Side-chain substitutions in a nanobody against ribonuclease VapC

A phenylalanine on a helix marked the site on the target, ribonuclease VapC from Thermodesulfobacteriota. In the starting model, three leucines of the binder, a nanobody, gathered around it. The rest of the site mixed nonpolar side chains with several acidic ones. All structures and effects on binding described here were predicted by computation, and none was measured.

Target sequence: MGYMLDTNTCINLIKHRPASIQKKLSSIAVGEVAVSSMVAAELWYGVANSRKKKENQEALEDFFHHVDVLHWPKEAARLYGEIRTELKRNGTPIGAMDLLIAVHGMFLNTILVTDNEKEFAQVPGLKIENWVNR

Starting nanobody: QVQLQESGGGLVQAGGSLRLSCAVSGSISNILREDWYRQAPGKQRELVASLVGEDFRLYADSVKGRFTITRDNAKNTVYLQMNSLKPEDTAVYYCHALKLRSRRAVILREYWGQGTQVTVSS

The predicted pose of the binder on its target:
């Protein structure tokens, strides 16, 4: 079973906090952790918008050596439309970027790792875990 | 390889019910979705119902409330329960599966059953 990390989980891993995230990651086989290109775009925005661009770029590039950054697949586009329509029908829309990330994880049959359980639990069929679990 | 084998088709009177089965065998890991399609003579194949991920189910508007897709994970079998059947439901019904072969390269394979005939008489 593969894992797909949301943006905030990636930020926490890059900053080495909290220890619960690092402990969980160490229990997972190498090559079983992925990041969407949508998340990568958000992380690069964070670098470009930061005061310490060189330092943050180096940290991000190092992080990317340890996870698989996967293209958002065009074949998931139909599922995106199907899920977005279902969320609208249920009156439970979520942010567009979050939905793209969620559909990417669901399409590839992964567990989405997030600390925003309330939002992502609204996505039918999505498997989620929270590695920050307080 | 994945093999799909449909059963349960036949002749039924309007208002009746049928349950189609699709036995899924072979290398079944990472099946992303299972679907039922149908094709009436002279018409395009159309999606009838889907089971996506753990529990996301979709239905064509023409069958909502009458058809139910379910899965028995112990038997690796997908079912289509068809109630309140109408002559317009007459078609060959096909089981379909989408399997992920490579997550990194996004290599997908589609598998189709050979179809089962459903005929609804008035």
């Amino acid at each position: 079973m593969g894992y797909m990390l949301d943006t905030n989980t990636c930020i926490n891993l890059i900053k080495h906090r909290p220890a619960s995230i690092q402990k969980k990651l160490s229990s997972i086989a190498v090559g079983e952790v992925a990041v969407s290109s949508m998340v990568a775009a958000e992380l690069w925005y964070g670098v470009a918008n930061s005061r310490k661009k060189k330092e943050n770029q180096e940290a991000l590039e190092d992080f990317f050596h340890h996870v698989d950054v996967l293209h958002w697949p065009k074949e998931a586009a139909r599922l995106y439309g199907e899920i977005r329509t279902e969320l609208k029908r249920n009156g439970t829309p979520i942010g567009a970027m979050d939905l793209l990330i969620a559909v990417h994880g669901m399409f590839l049959n992964t567990i989405l790792v997030t600390d925003n359980e309330k939002e992502f639990a609204q996505v039918p069929g999505l498997k989620i875990e929270n590695w920050v679990n307080r | 390889q994945v093999q799909l084998q449909e059963s349960g088709g036949g002749l039924v009177q309007a208002g009746g019910s049928l349950r189609l089965s699709c036995a899924v065998s072979g290398s079944i890991s990472n099946i992303l979705r299972e679907d039922w399609y149908r094709q009436a003579p002279g018409k395009q194949r159309e999606l009838v119902a889907s089971l996506v991920g753990e529990d996301f189910r979709l239905y064509a508007d023409s069958v909502k409330g009458r058809f139910t897709i379910t899965r028995d994970n112990a038997k690796n079998t997908v079912y289509l329960q068809m109630n309140s059947l109408k002559p317009e439901d007459t078609a060959v019904y096909y089981c379909h599966a989408l399997k992920l072969r490579s997550r990194r390269a996004v290599i997908l394979r589609e598998y189709w059953g050979q179809g089962t005939q459903v005929t609804v008489s008035s």

Residues are numbered sequentially along each chain, without an antibody numbering scheme. The phenylalanine was target Phe107, met by binder Leu32 from the first binding loop, CDR1, and by Leu98 and Leu108 from CDR3. The target also had a Leu108, so the two need to be kept apart. CDR2 lay against target Leu79, Glu82, Ile83 and Glu86, while CDR3 extended to a target strand carrying Asp68 and Leu70. Each variant was made from the running best, initially the starting design, and compared with it.

1. N30Y, in CDR1, ranked far lower than the starting design. Binder Asn30 had only grazed target Asn109, and with tyrosine there the nanobody could not be placed reliably on the target. A large ring may have crowded the edge of the site or altered the loop, but so light an original contact did not explain the size of the loss.

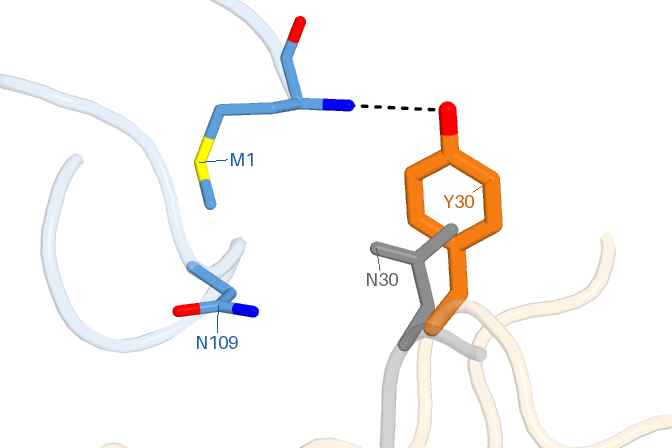
N30Y is shown with the old side chain in gray, the new one in orange, and target Met1 and Asn109 in blue. Throughout, dashed lines are the polar contacts of just the one model drawn; some don't hold up in repeat predictions, and the text doesn't count them.

2. L108K, in CDR3, was predicted to bind far more weakly. Binder Leu108 had rested against target Glu75 and Phe107, whereas the lysine variant had no dependable binding arrangement. A positive charge near a glutamate can look attractive, but lysine probably made a poor replacement for the branched, nonpolar surface that leucine offered Phe107.

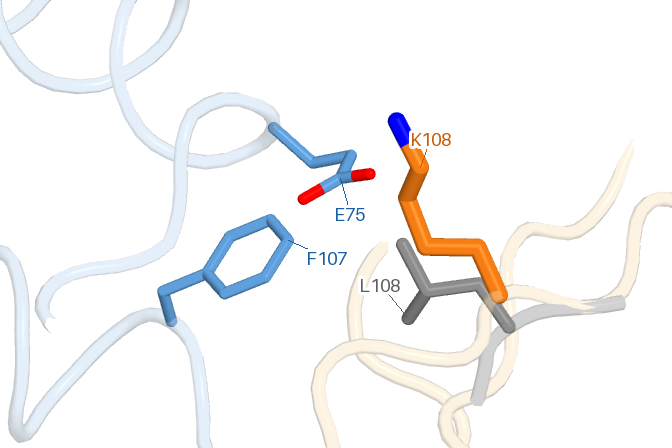
L108K is overlaid on the earlier design's pose beside target Glu75 and Phe107.

3. L32E in CDR1 and E54I in CDR2 together scored far below the running best. Binder Leu32 had lain against target Phe107 and Leu108, while Glu54 had only brushed target Gly125 and Lys127. The new complex was too uncertain to interpret. Burying a carboxylate against nonpolar residues is costly, which made L32E the likelier cause, but neither substitution was tested alone.

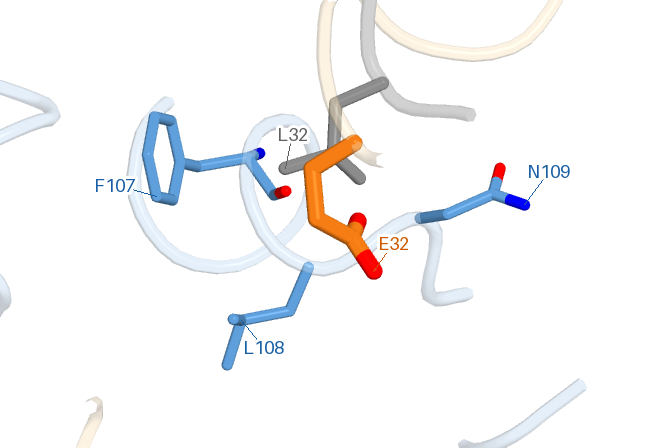
L32E is shown with target Phe107, Leu108 and Asn109.

4. L58I, in CDR2, ranked lower. Binder Leu58 had leaned on target Glu82, and the isoleucine variant gave no trustworthy placement. The two side chains have the same size, but isoleucine branches closer to the backbone, so the loss suggested that shape mattered here as well as hydrophobicity.

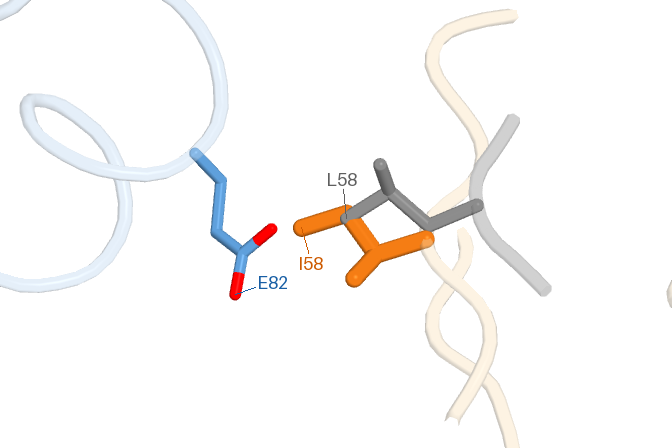
L58I appears next to target Glu82.

5. R104D, in CDR3, was predicted to weaken binding greatly. Binder Arg104 had lain across target Asp68 and Leu70 and formed a salt bridge with Asp68. No well-defined complex emerged for the variant. Reversing the charge presumably turned attraction into repulsion, while also removing the long arm that had reached the strand. The starting design remained the running best.

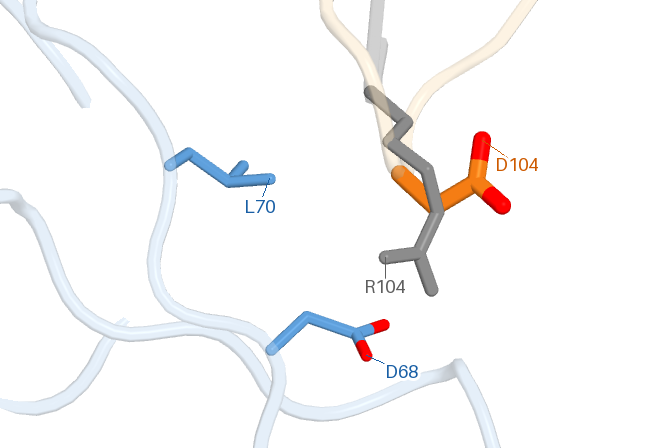
R104D is drawn with target Asp68 and Leu70.

6. R103F, in CDR3, ranked higher and became the running best. Binder Arg103 had contacted target Leu70, Leu108 and Thr110, with a hydrogen bond to the backbone of that Leu108. Phenylalanine gave up the bond, kept all three neighbors and added target Ala34. This largely nonpolar patch apparently suited an aromatic ring better than a charged group. Elsewhere, binder framework residue Leu47 gained contact with target Arg78, and binder Val106 with target Leu70 and His71. Target Glu82 lost its salt bridge to binder Arg33 and its contact with binder Phe56, and binder Val52 parted from target Met106. The improvement was thus the net result of a substitution with effects across the modelled interface.

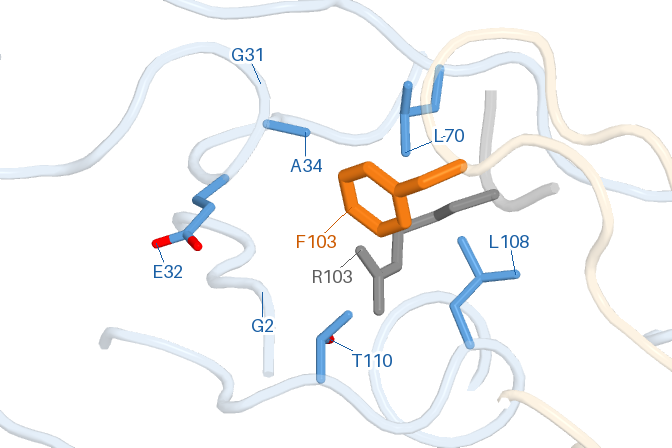
R103F is shown among target residues including Ala34, Leu70, Leu108 and Thr110.

7. F56Y, in CDR2, scored about level with the running best and was not kept. Binder Phe56 had nestled among target Leu79, Ile83, Met106 and Pro124. Tyrosine preserved those contacts and added a hydrogen bond to target Glu86. Polar groups give up bonds to water when they pair, which may be why the addition brought no clear benefit in this design.

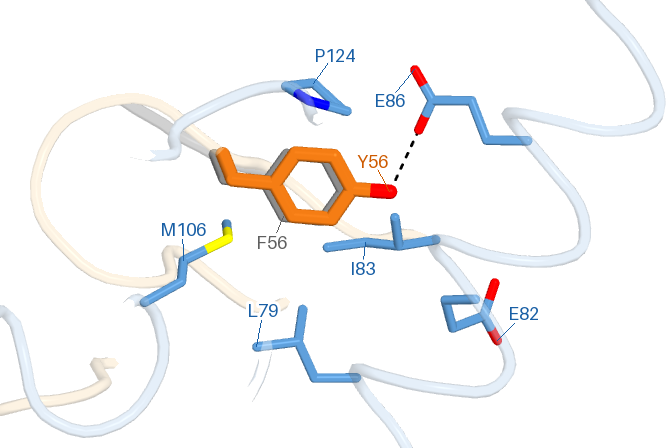
F56Y is shown with target Leu79, Glu82, Ile83, Glu86, Met106 and Pro124.

8. L32V, in CDR1, was predicted to bind more weakly and was set aside. Valine touched target Phe107 and Leu108, just as leucine had. The shorter side chain may have fitted less snugly in this setting, although the unchanged partners offered no direct explanation.

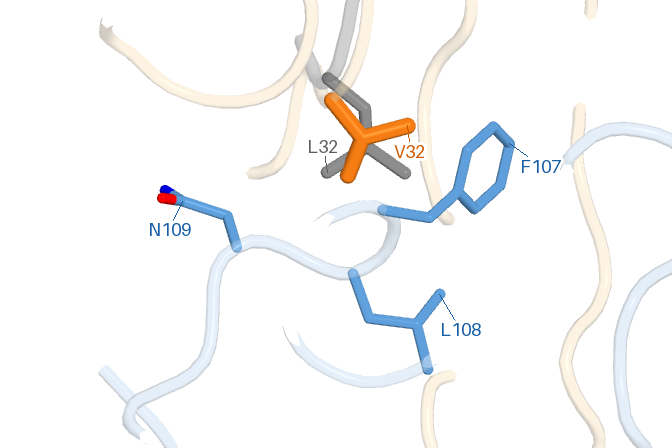
L32V appears beside target Phe107, Leu108 and Asn109.

9. L100I, in CDR3, scored below the running best. Binder Leu100 had sat firmly against target Leu108, which isoleucine only skimmed. Binder Phe103 also lost contact with target Ala34 and Thr110, and binder Val106 with target Leu70. Moving the branch point seems to have disturbed the seating of the surrounding loop.

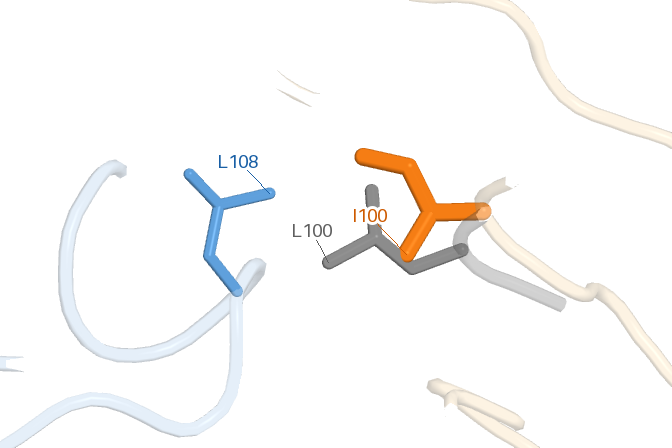
L100I is drawn with target Leu108.

10. V106T, in CDR3, left the ranking essentially unchanged, and valine was retained. Binder Val106 had covered target Leu70, His71 and Pro73. Threonine made only glancing contact with target Leu70, Pro73 and Leu108, while binder Arg104 gained contact with target Gly31. The position appeared to tolerate a polar residue of similar shape, perhaps helped by that compensating contact.

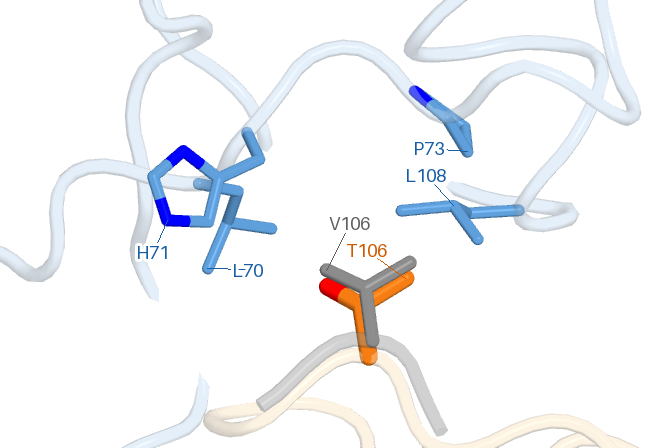
V106T is shown with target Leu70, His71, Pro73 and Leu108.

11. L98H and L108F, both in CDR3, together ranked far lower. Both binder leucines had pressed against target Phe107, and binder Leu108 had also met target Glu75. The variant could not be positioned with confidence. A more polar histidine and a bulkier phenylalanine may have spoiled the fit around the target's ring, but their separate contributions were unknown.

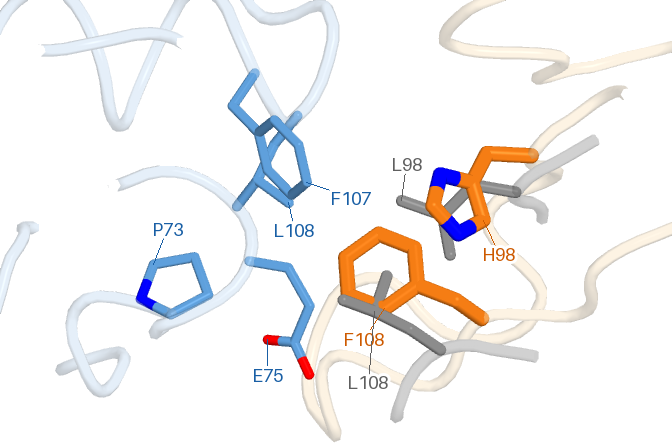
L98H and L108F are shown with target Pro73, Glu75, Phe107 and Leu108.

12. L108P, in CDR3, was predicted to weaken binding sharply. In place of the binder leucine's contacts with target Glu75 and Phe107, there was no reliable interface to inspect. Proline has less reach, restricts the backbone and lacks an amide hydrogen, so it could have both uncovered Phe107 and distorted the loop.

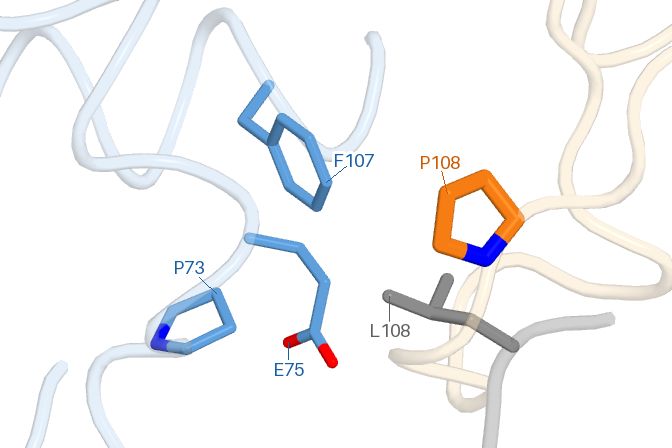
L108P appears with target Pro73, Glu75 and Phe107.

13. F103D, in CDR3, scored far below the running best. Binder Phe103 had occupied the patch formed by target Ala34, Leu70, Leu108 and Thr110, and the aspartate variant found no convincing placement. Phenylalanine, arginine and aspartate therefore ranked in that order. This fitted a need for nonpolar surface, which the ring supplies well, arginine's long stem partly, and short, charged aspartate hardly at all.

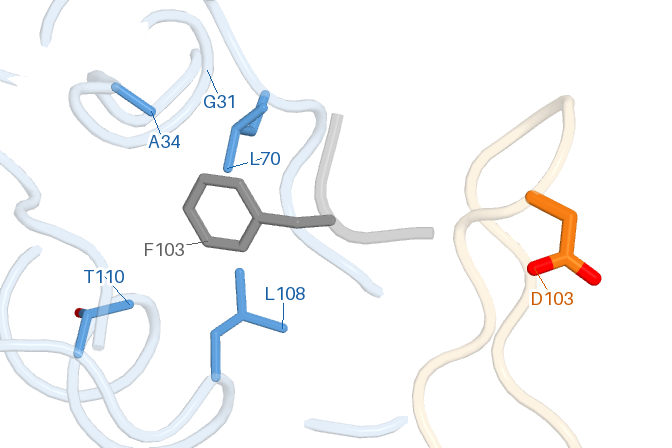
F103D is overlaid on the earlier design's pose with target Gly31, Ala34, Leu70, Leu108 and Thr110.

14. L32V in CDR1 with V52Y in CDR2 was predicted to bind more tightly, and both substitutions joined R103F in the running best. Binder Val32 kept the contacts with target Phe107 and Leu108. Binder Val52 had met only target Leu79, whereas Tyr52 spanned Leu79 and Phe107, and binder Leu98 gained contact with target Glu75. Because L32V alone had lowered the rank of the same parent in variant 8, the gain pointed to V52Y, whose longer aromatic side chain plausibly filled space beside Phe107. Whether Tyr52 would have done better still with Leu32 was not tested.

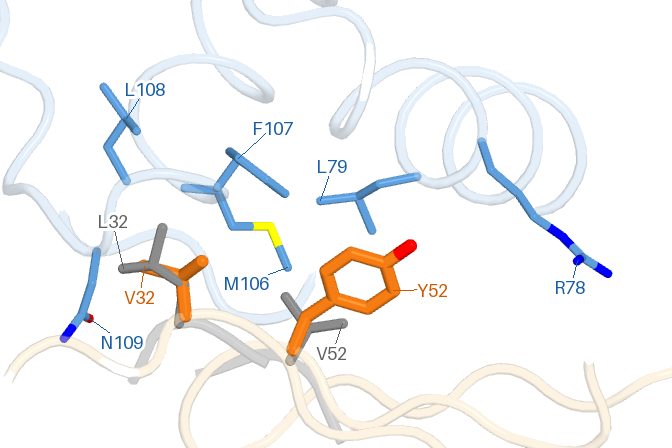
L32V and V52Y are shown with target Arg78, Leu79, Met106, Phe107, Leu108 and Asn109.

15. F56Y, in CDR2, scored above the new running best and was carried forward. As in variant 7, the ring stayed among target Leu79, Ile83, Met106 and Pro124, and tyrosine added a hydrogen bond to target Glu86. Binder Ala105 meanwhile lost a backbone hydrogen bond to target His71. The local contacts did not explain why the same substitution had been neutral before. Tyr52, which also touched target Leu79, may have changed how the loop sat, although Val32 was new to the background too.

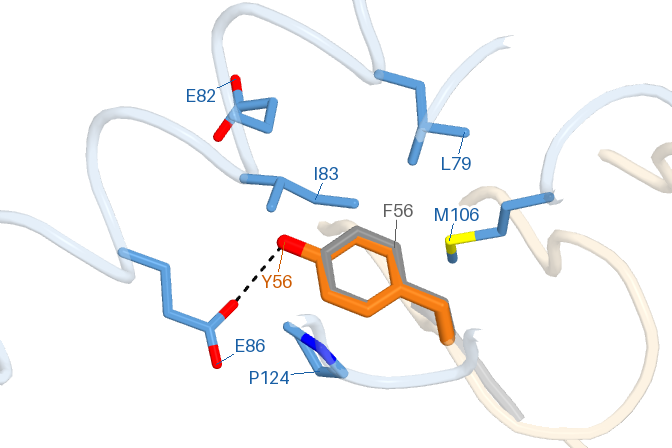
F56Y is drawn among target Leu79, Glu82, Ile83, Glu86, Met106 and Pro124.

16. S29G, in CDR1, ranked about the same and was not adopted. Neither serine nor glycine made a persistent contact with the target, so there was apparently little to lose, and any added flexibility had no evident effect.

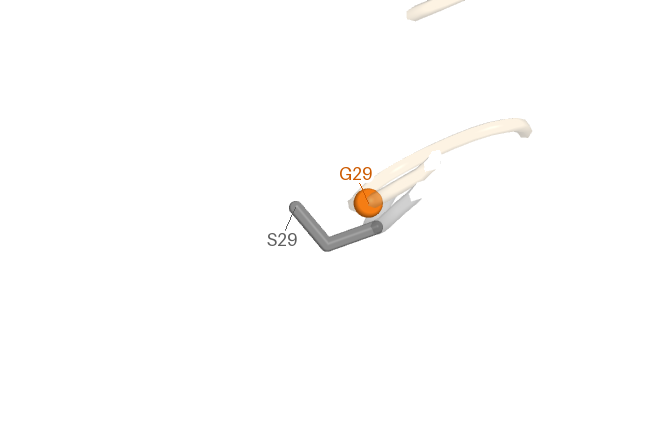
S29G is shown with no target residue near enough to be drawn.

17. A105S, in CDR3, made no appreciable difference to predicted binding, and alanine stayed. Binder Ala105 had lightly touched target His71, and Ser105 formed a backbone hydrogen bond to it. Together with variant 15, which improved while losing such a bond, this suggested that the interaction counted for little.

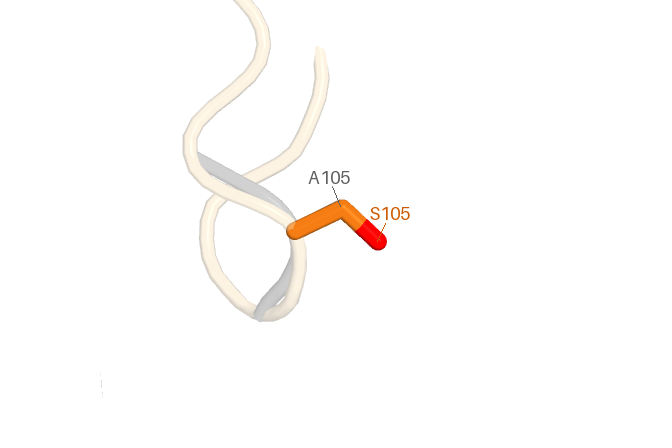
A105S is shown in close-up without target residues.

The best design overall was variant 15, which carried L32V, V52Y, F56Y and R103F. It ranked far higher than the starting nanobody, and its interface was predicted with moderate confidence.

Final nanobody: QVQLQESGGGLVQAGGSLRLSCAVSGSISNIVREDWYRQAPGKQRELVASLYGEDYRLYADSVKGRFTITRDNAKNTVYLQMNSLKPEDTAVYYCHALKLRSFRAVILREYWGQGTQVTVSS

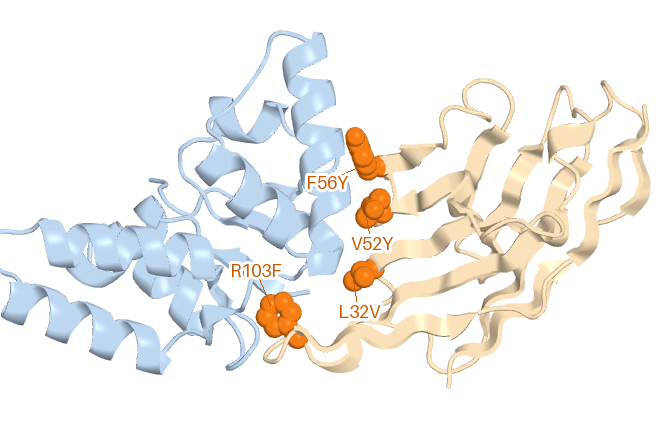
The whole final complex is shown with the target in pale blue, the binder in pale orange, and the side chains that differ from the start as orange spheres.

For this target, the predictions favored close nonpolar cover of target Phe107 and Leu108. The binder supplied it through leucines at 98, 100 and 108, an aliphatic residue at 32, and a tyrosine at 52 that also reached target Leu79. Aromatic rings were favored at two further binder positions: phenylalanine at 103, against target Ala34, Leu70, Leu108 and Thr110, and tyrosine at 56, against target Leu79, Ile83, Met106 and Pro124. That tyrosine also bonded to target Glu86, but it outranked phenylalanine only once Val32 and Tyr52 were present. The predictions also favored keeping binder Arg104 opposite target Asp68 and binder Leu58 against target Glu82.

Binder positions 29, 105 and 106 tolerated the small changes tried. The predictions argued against aspartate at 103 or 104, lysine or proline at 108, tyrosine at 30, and even isoleucine for leucine at 58 or 100. Glutamate at 32, isoleucine at 54, histidine at 98 and phenylalanine at 108 appeared only in unfavorable pairs, so the evidence against each was less direct. Overall, the favored binder met the nonpolar patches with well-fitted aliphatic and aromatic side chains and offered a positive charge or a hydroxyl to the acidic residues beside them.